Q: The target is an SCO family protein from Betaproteobacteria, possibly a single domain of it: MGYASDMNPRPGLCRTLLCGLLCAISCAAPAAGTTAFHGTEIGRVRSYAQDFTLTDHNGKPRTLADFRGKAVVLFFGYLQCPNYCPMTLARLAEVMHLLGDDAKRVQVLFVTVDPERDTPMALKEYVANFHPSFLGLYTTPAQTPELALKFRIYYRKVPSSTPGYYNIDHAVFSYAYDPDGHLRLRLSDALSATDIAADLRLLLRKN

The starting minibinder is: MSDVIGSKRTGNILIVWFYDKDLKRATIFVIEGDFLQRIEIDAKDPEDVKKKIKDYKGPTIEFDGKTYKLKKIRRLQ

Structure prediction before any mutation:
Amino acid sequence: MGYASDMNPRPGLCRTLLCGLLCAISCAAPAAGTTAFHGTEIGRVRSYAQDFTLTDHNGKPRTLADFRGKAVVLFFGYLQCPNYCPMTLARLAEVMHLLGDDAKRVQVLFVTVDPERDTPMALKEYVANFHPSFLGLYTTPAQTPELALKFRIYYRKVPSSTPGYYNIDHAVFSYAYDPDGHLRLRLSDALSATDIAADLRLLLRKN
Amino acid sequence: MSDVIGSKRTGNILIVWFYDKDLKRATIFVIEGDFLQRIEIDAKDPEDVKKKIKDYKGPTIEFDGKTYKLKKIRRLQ
């Protein structure tokens, strides 16, 4: 015994509604710019972390303007950091790999908060093992606390369980700037390489 | 410290390693896509670390008779 299939669709009615369906799809398309970053968006108002004057691991003075035309990822850390710094730089190296040719338009900057121990040569060697384009940046030990405050980067020397050493508690997020040098994103340590790569591609697009 | 660092990319896998002379230990980071794993091993010198990494070719890493499988790392605890 058949089911109650009383719905014999009439061919004429399907043709009449086809135009309405196409219009509804096209007109109702959420063109509301649901382009969402995975990182936390920072407004373009004048605020903290706008620029810097630092020295790179080759001894060259650097400001953010040196990287115009590139998205910039800026991360604060130190070389004796046991986990967060190498994990973050490894993730950013994978981001560069995932970006392919777009990686040429991305600059990663690693800023030390421990310039007393992190020499320019040590910085250079450290970052190069993650990716050849990465730059280590530093300023003097006397100027480092003020730099961290301007960037709202907390850090504090703490005793290590290893006698004669110290660790540094520090912020574990990165800042991302667009190719025009505007601070756009705060990238938490929870983001995956795929998430960060997607966000950087969005920053590289013209508006 | 006098840490020695090295790296090797094999296909889609990046390996970065650190050697601590005082502890005679290596910390190894293995990265592929969203997978990131940290491994610690004993090693007598940096060349011993390189030898143990030399022929990595799979989703697992074998060091000193132990097998490590790549896992996606969500967050360090």

A: All structures and binding effects discussed here are computed, not measured.

Q: The first mutant changes binder Ser2 to Ile, Asn12 to Asp and Leu23 to Lys. Of these loop residues, only Asn12 has a steady contact, a hydrogen bond to target His97. Does predicted binding rise, fall or hold?

A: It rises, and this becomes the parent sequence. Ile2 rests against target Gln80 and hydrogen-bonds to it through the backbone, Asp12 keeps the His97 bond, and Lys23 grazes target Ser161 and Thr162. The new anchor at Gln80 may help, though no replacement is isolated.

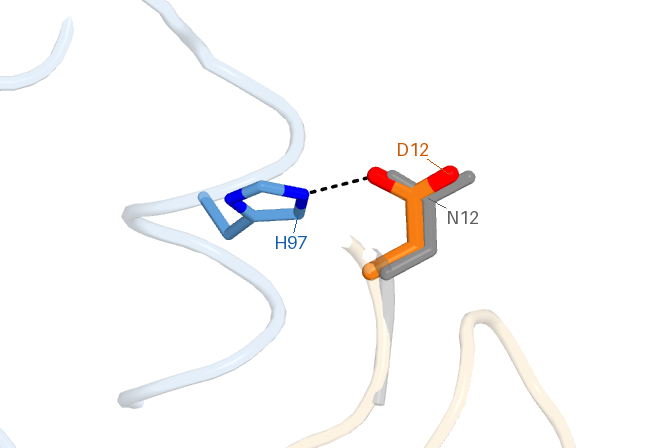
Binder Asn12 to Asp beside target His97, with the old side chain gray, the new one orange and target residues blue. Dashes in these pictures mark polar contacts in a single prediction; the text follows the consensus of the predictions, so the two can differ.

Q: Binder Ile5, on the first strand, lies against target Tyr126 and Asn129. Is Ile5 to Glu likely to reinforce the interaction?

A: No, it is predicted to undermine it severely, so Ile5 stays. No reliable bound arrangement emerges. Pressing a charge against this partly aromatic surface probably costs too much.

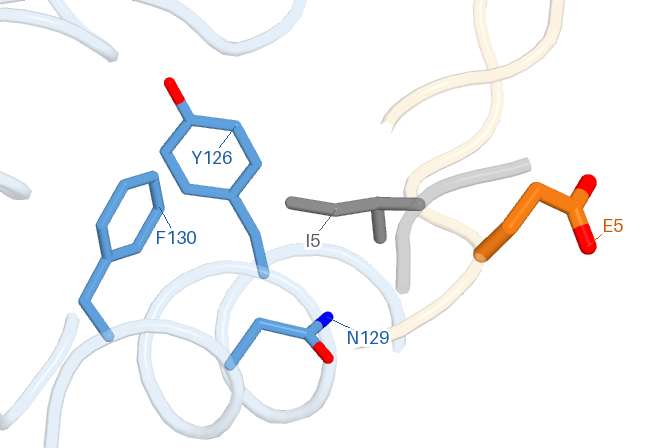
Binder Ile5 to Glu, with target Tyr126, Asn129 and Phe130.

Q: Binder Phe29, on the third strand, covers target Pro86 and Met87. Is the Phe29 to Tyr mutant expected to bind worse?

A: No, about equally, and Phe29 is retained. Tyrosine keeps that packing and hydrogen-bonds to target Asn83 and the Pro82 backbone. However, binder Asp34 loses its bond to the target Ala193 backbone, and binder Arg38 stops packing against Asn83. Gains and losses may cancel.

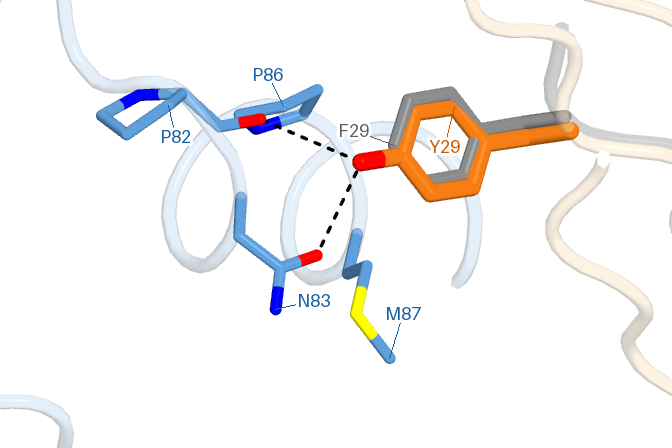
Binder Phe29 to Tyr, with target Pro82, Asn83, Pro86 and Met87.

Q: Binder Phe18, on the second strand, contacts target Pro86 and Tyr126. Does Phe18 to Arg help or harm predicted binding?

A: It helps, and Arg18 enters the parent sequence. Arginine trades the packing for a hydrogen bond to the target Cys81 backbone. Its reach may suit this spot beside a loop, where an aromatic ring appears dispensable.

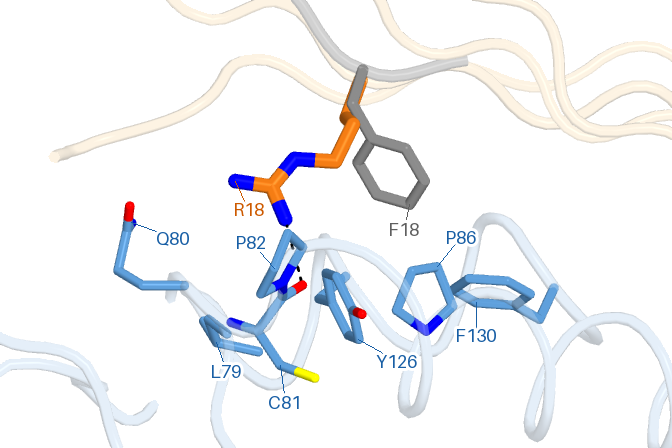
Binder Phe18 to Arg, with target Cys81, Pro86, Tyr126 and nearby residues.

Q: Binder Ile31, on the third strand, meets target Ala90, Arg91 and Glu94, while loop residue Gln77 brushes target Tyr84. Do Ile31 to Met and Gln77 to Leu raise, lower or preserve modelled binding?

A: They lower it, and neither is kept. Met31 touches the same residues, and Leu77 only skims target Tyr84 and Asp189. The contacts offer no clear explanation.

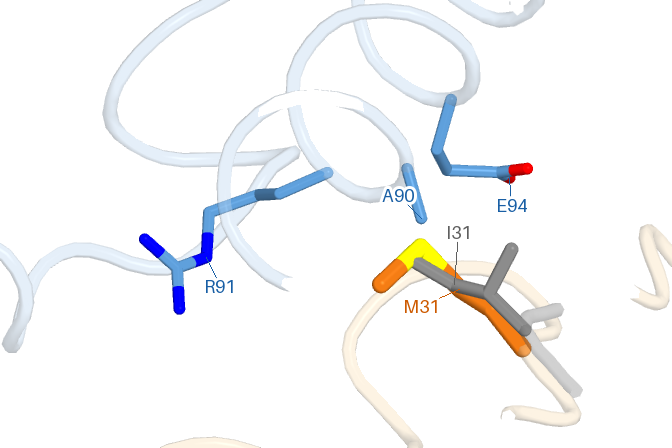
Binder Ile31 to Met, with target Ala90, Arg91 and Glu94.

Q: Binder Ser7, on the first strand, hydrogen-bonds to target Asn129 through both backbone and side chain. Binder Thr27 grazes target Asn83, and binder Leu76 touches target Met87. Are Ser7 to Gln, Thr27 to Leu and Leu76 to Thr likely to strengthen the interaction?

A: No, the prediction is far weaker, with no trustworthy placement of the binder, so all are dropped. Glutamine may be too long for serine's close-range bonds, but the other replacements could also be responsible.

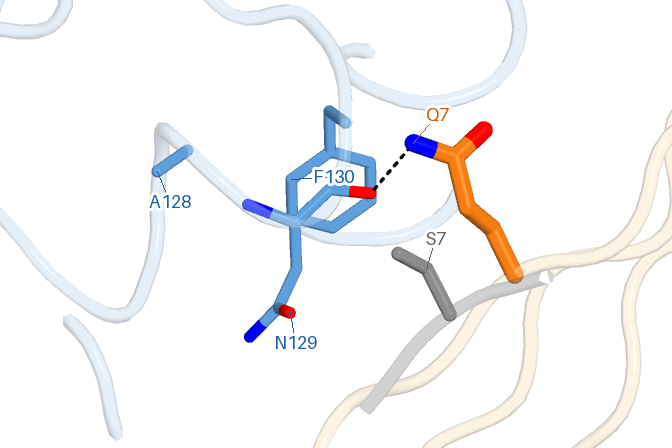
Binder Ser7 to Gln, with target Ala128, Asn129 and Phe130.

Q: Binder Arg38, on the fourth strand, hydrogen-bonds to and lies against target Asn83. Binder loop residues Arg75 and Leu76 touch target Ala190 and Met87, respectively. With Arg38 to Glu, Arg75 to His and Leu76 to Met, is predicted binding worse?

A: Yes, worse, and the parent sequence stands. His75 hydrogen-bonds to target Asp195, but Glu38 hardly reaches Asn83 and Met87, and Met76 has no lasting contact. Binder Ser7 also loses bonds to target Asn129. Together, those losses probably outweigh the gain.

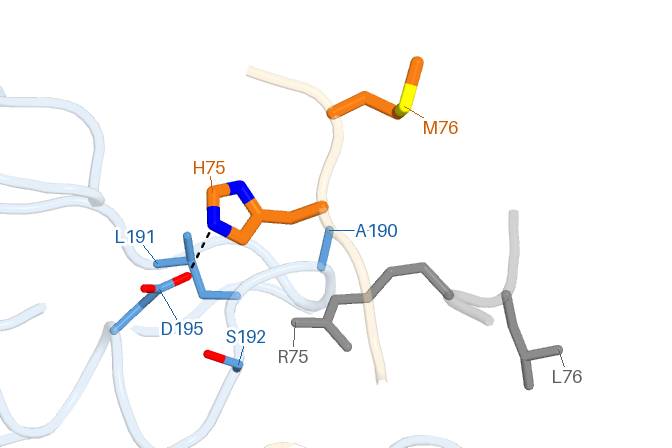
Binder Arg75 to His and Leu76 to Met near target Ala190 and Asp195, with the old binder overlaid on the new pose.

Q: On the binder's third strand, Thr27 brushes target Asn83 and Phe29 covers target Pro86 and Met87. Do Thr27 to Met and Phe29 to His help or harm in the model?

A: They harm predicted binding greatly and are discarded. Met27 just reaches target Pro82, while His29 keeps Pro86 but loses Met87. A smaller, more polar ring may cover this hydrophobic patch poorly, though Met27 could contribute.

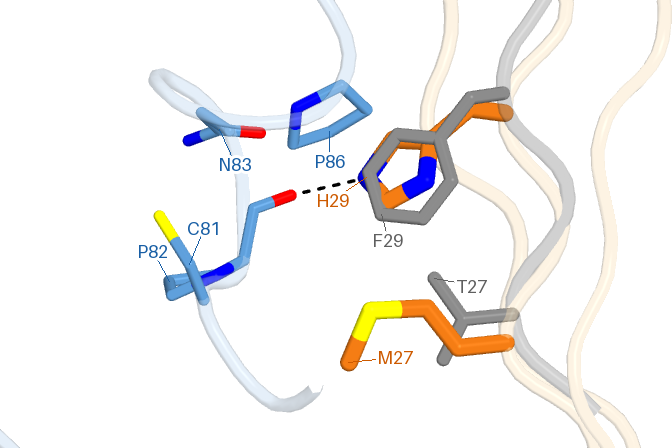
Binder Phe29 to His and Thr27 to Met near target Pro82, Asn83 and Pro86, with the old binder overlaid on the new pose.

Q: Binder Ile31 sits against the target helix at Ala90, Arg91 and Glu94. Does Ile31 to Ala raise, lower or preserve predicted binding?

A: It raises it, and Ala31 joins the parent sequence. Alanine touches only Glu94, and binder Ile5 loses target Phe130, but binder Leu36 gains target Arg91. Less bulk may let the sheet settle better against the helix.

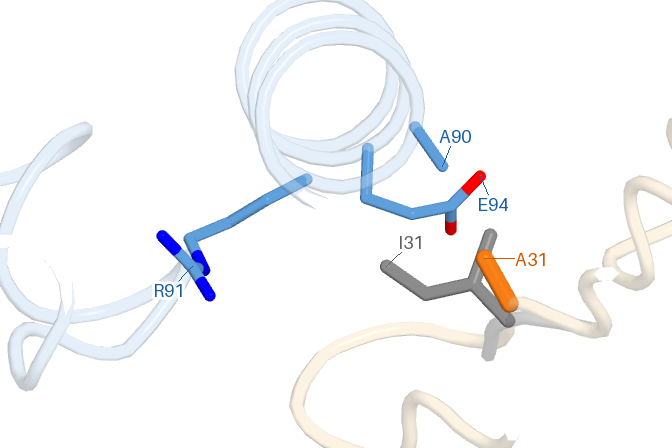
Binder Ile31 to Ala, with target Ala90, Arg91 and Glu94.

Q: Binder Arg9 forms a salt bridge with target Glu94. Binder Asp34, in a loop, touches target Ser192 and hydrogen-bonds to Ala193 and Thr194. Binder Leu36 rests on target Met87 and Arg91. Are Arg9 to Gly, Asp34 to Met and Leu36 to Ile likely to reinforce binding?

A: No, they are predicted to weaken it drastically and are rejected. The model finds no dependable complex. Losing both the salt bridge and aspartate's hydrogen bonds is a plausible cause, though the effects cannot be separated.

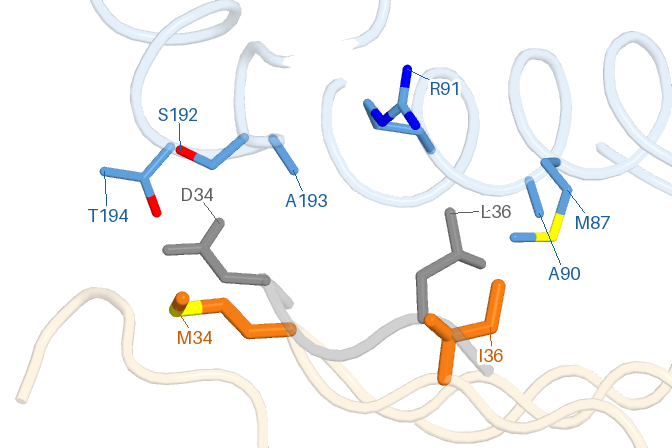
Binder Leu36 to Ile and Asp34 to Met near target Met87, Arg91 and Thr194, with the mutant overlaid on the earlier design's pose.

Q: Binder Leu14, on the second strand, lightly touches target Ala93, Glu94, Asn129 and Phe130. Is the Leu14 to His mutant expected to bind worse?

A: Yes, far worse, so Leu14 remains. Histidine hydrogen-bonds to the Asn129 backbone and meets Phe130, while binder Met1 and Ile5 gain target Gln80 and Phe130, respectively. These added contacts do not explain the decline, but partly burying a polar ring might.

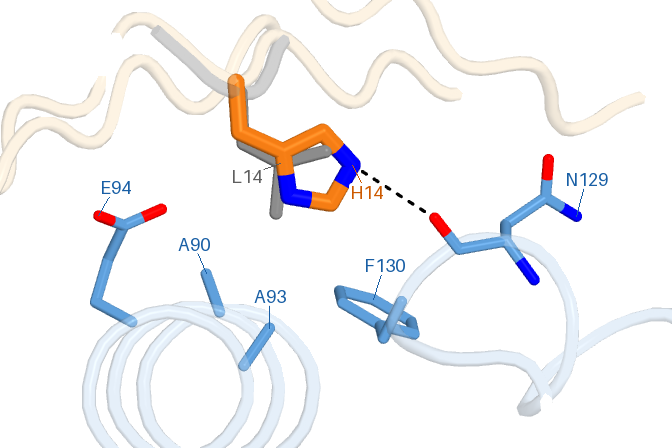
Binder Leu14 to His, with target Ala93, Glu94, Asn129 and Phe130.

Q: Binder Met1 touches target Tyr165, binder Ile2 has a backbone hydrogen bond to target Gln80, and binder Leu36 lies on target Met87 and Arg91. Do Met1 to Glu, Ile2 to Asn and Leu36 to Gln help or harm predicted binding?

A: They harm it, and none carries forward. Glu1 keeps Tyr165, but Asn2 lets go of Gln80, and Gln36 loses Arg91 while bonding to the Met87 backbone. Binder Asp22 also loses a hydrogen bond to Tyr165. Some new packing elsewhere apparently fails to compensate.

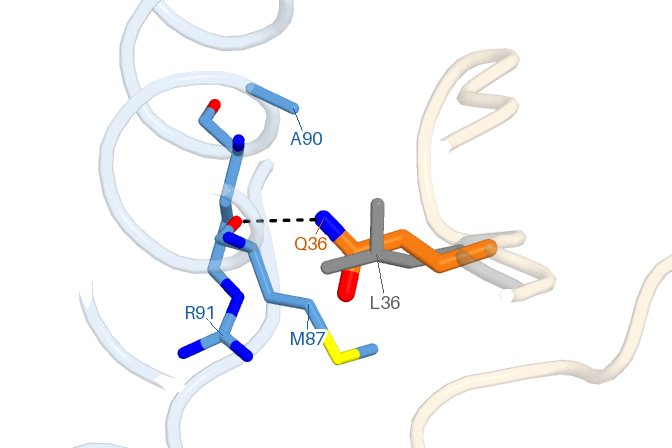
Binder Leu36 to Gln, with target Met87, Ala90 and Arg91.

Q: Binder Arg18 hydrogen-bonds to the target Cys81 backbone, and binder Arg38 to target Asn83. Do Arg18 to Leu and Arg38 to Ala raise, lower or preserve computed binding?

A: They raise it, and both enter the parent sequence. Leu18 nestles against target Pro86, Ala38 only skims target Asn83 and Met87, and binder Asp22 loses its bond to target Tyr165. Shedding two flexible, charged side chains may be worth more than their hydrogen bonds, but neither replacement can be credited alone.

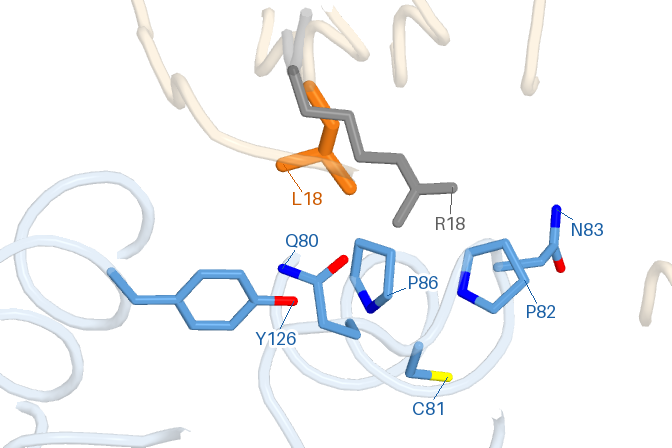
Binder Arg18 to Leu, with target Cys81, Asn83, Pro86 and nearby residues.

Q: Binder Ile5 contacts target Glu125, Tyr126, Asn129 and Phe130. Binder Leu18 touches target Pro86, and binder Asp34 holds target Ser192, Ala193 and Thr194. Are Ile5 to Leu, Leu18 to Met and Asp34 to Gln likely to reinforce the interaction?

A: No, predicted binding drops sharply, and the parent sequence is unchanged. Met18 keeps Pro86, but Leu5 has no persistent contact, and Gln34 touches Thr194 without hydrogen bonds. Isoleucine's shape and aspartate's short, charged side chain may both matter.

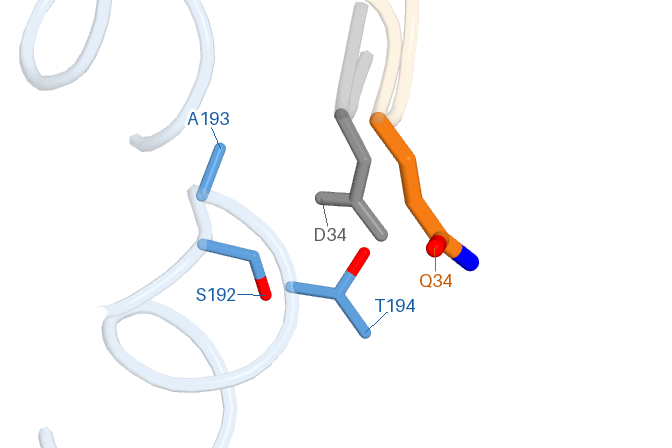
Binder Asp34 to Gln, with target Ser192, Ala193 and Thr194.

Q: Binder Val4, on the first strand, has no steady target contact, and binder Leu18 rests on target Pro86. Is a mutant with Val4 to Ala and Leu18 to Phe expected to bind worse?

A: No, about equally, and neither is adopted. Ala4 stays clear of the target, while Phe18 keeps Pro86 and adds target Tyr126. The extra ring contact seems to offer little.

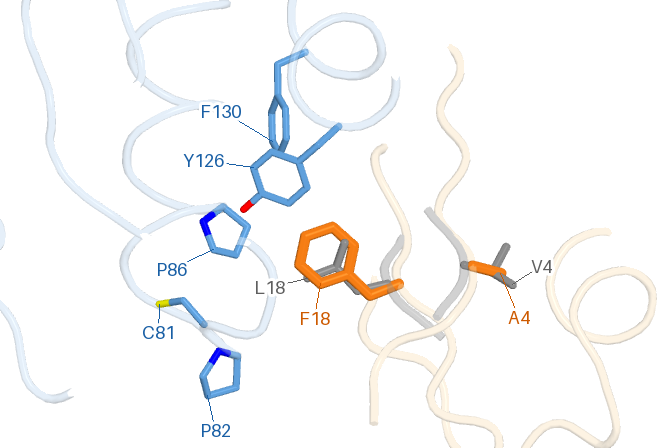
Binder Leu18 to Phe and Val4 to Ala, with target Pro86, Tyr126 and Phe130 among the residues drawn.

Q: Which design comes out best overall?

A: It carries Ile2, Asp12, Leu18, Lys23, Ala31 and Ala38, and is predicted to bind far better than the start, with a confidently modelled interface: MIDVIGSKRTGDILIVWLYDKDKKRATIFVAEGDFLQAIEIDAKDPEDVKKKIKDYKGPTIEFDGKTYKLKKIRRLQ

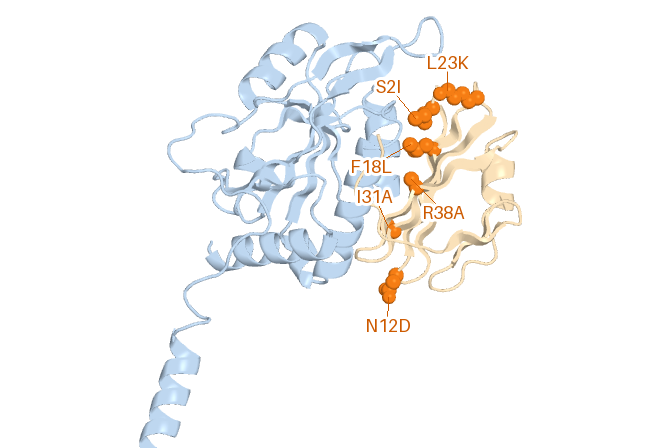
The final complex, with the target pale blue, the binder pale orange and side chains that differ from the start as orange spheres.

Q: What does this target want from a binder?

A: The predictions favor hydrophobic strands laid across its helices. That means binder Ile5 against target Tyr126 and Phe130, binder Phe29 or Tyr29 over target Pro86 and Met87, and binder Leu36 on target Met87 and Arg91. Binder position 31 does best small, while position 18 accepts leucine, phenylalanine or arginine.

The favored design also pairs binder Ser7 with target Asn129, Arg9 with Glu94, Asp12 with His97, Asp34 with Ala193 and Thr194, and the Ile2 backbone with Gln80. Evidence for these polar links comes only from combined replacements.

The predictions most clearly disfavor glutamate at binder position 5 and histidine at 14, and more tentatively histidine at 29 or losing Ser7 or Asp34. An added hydrogen bond does not by itself promise better predicted binding.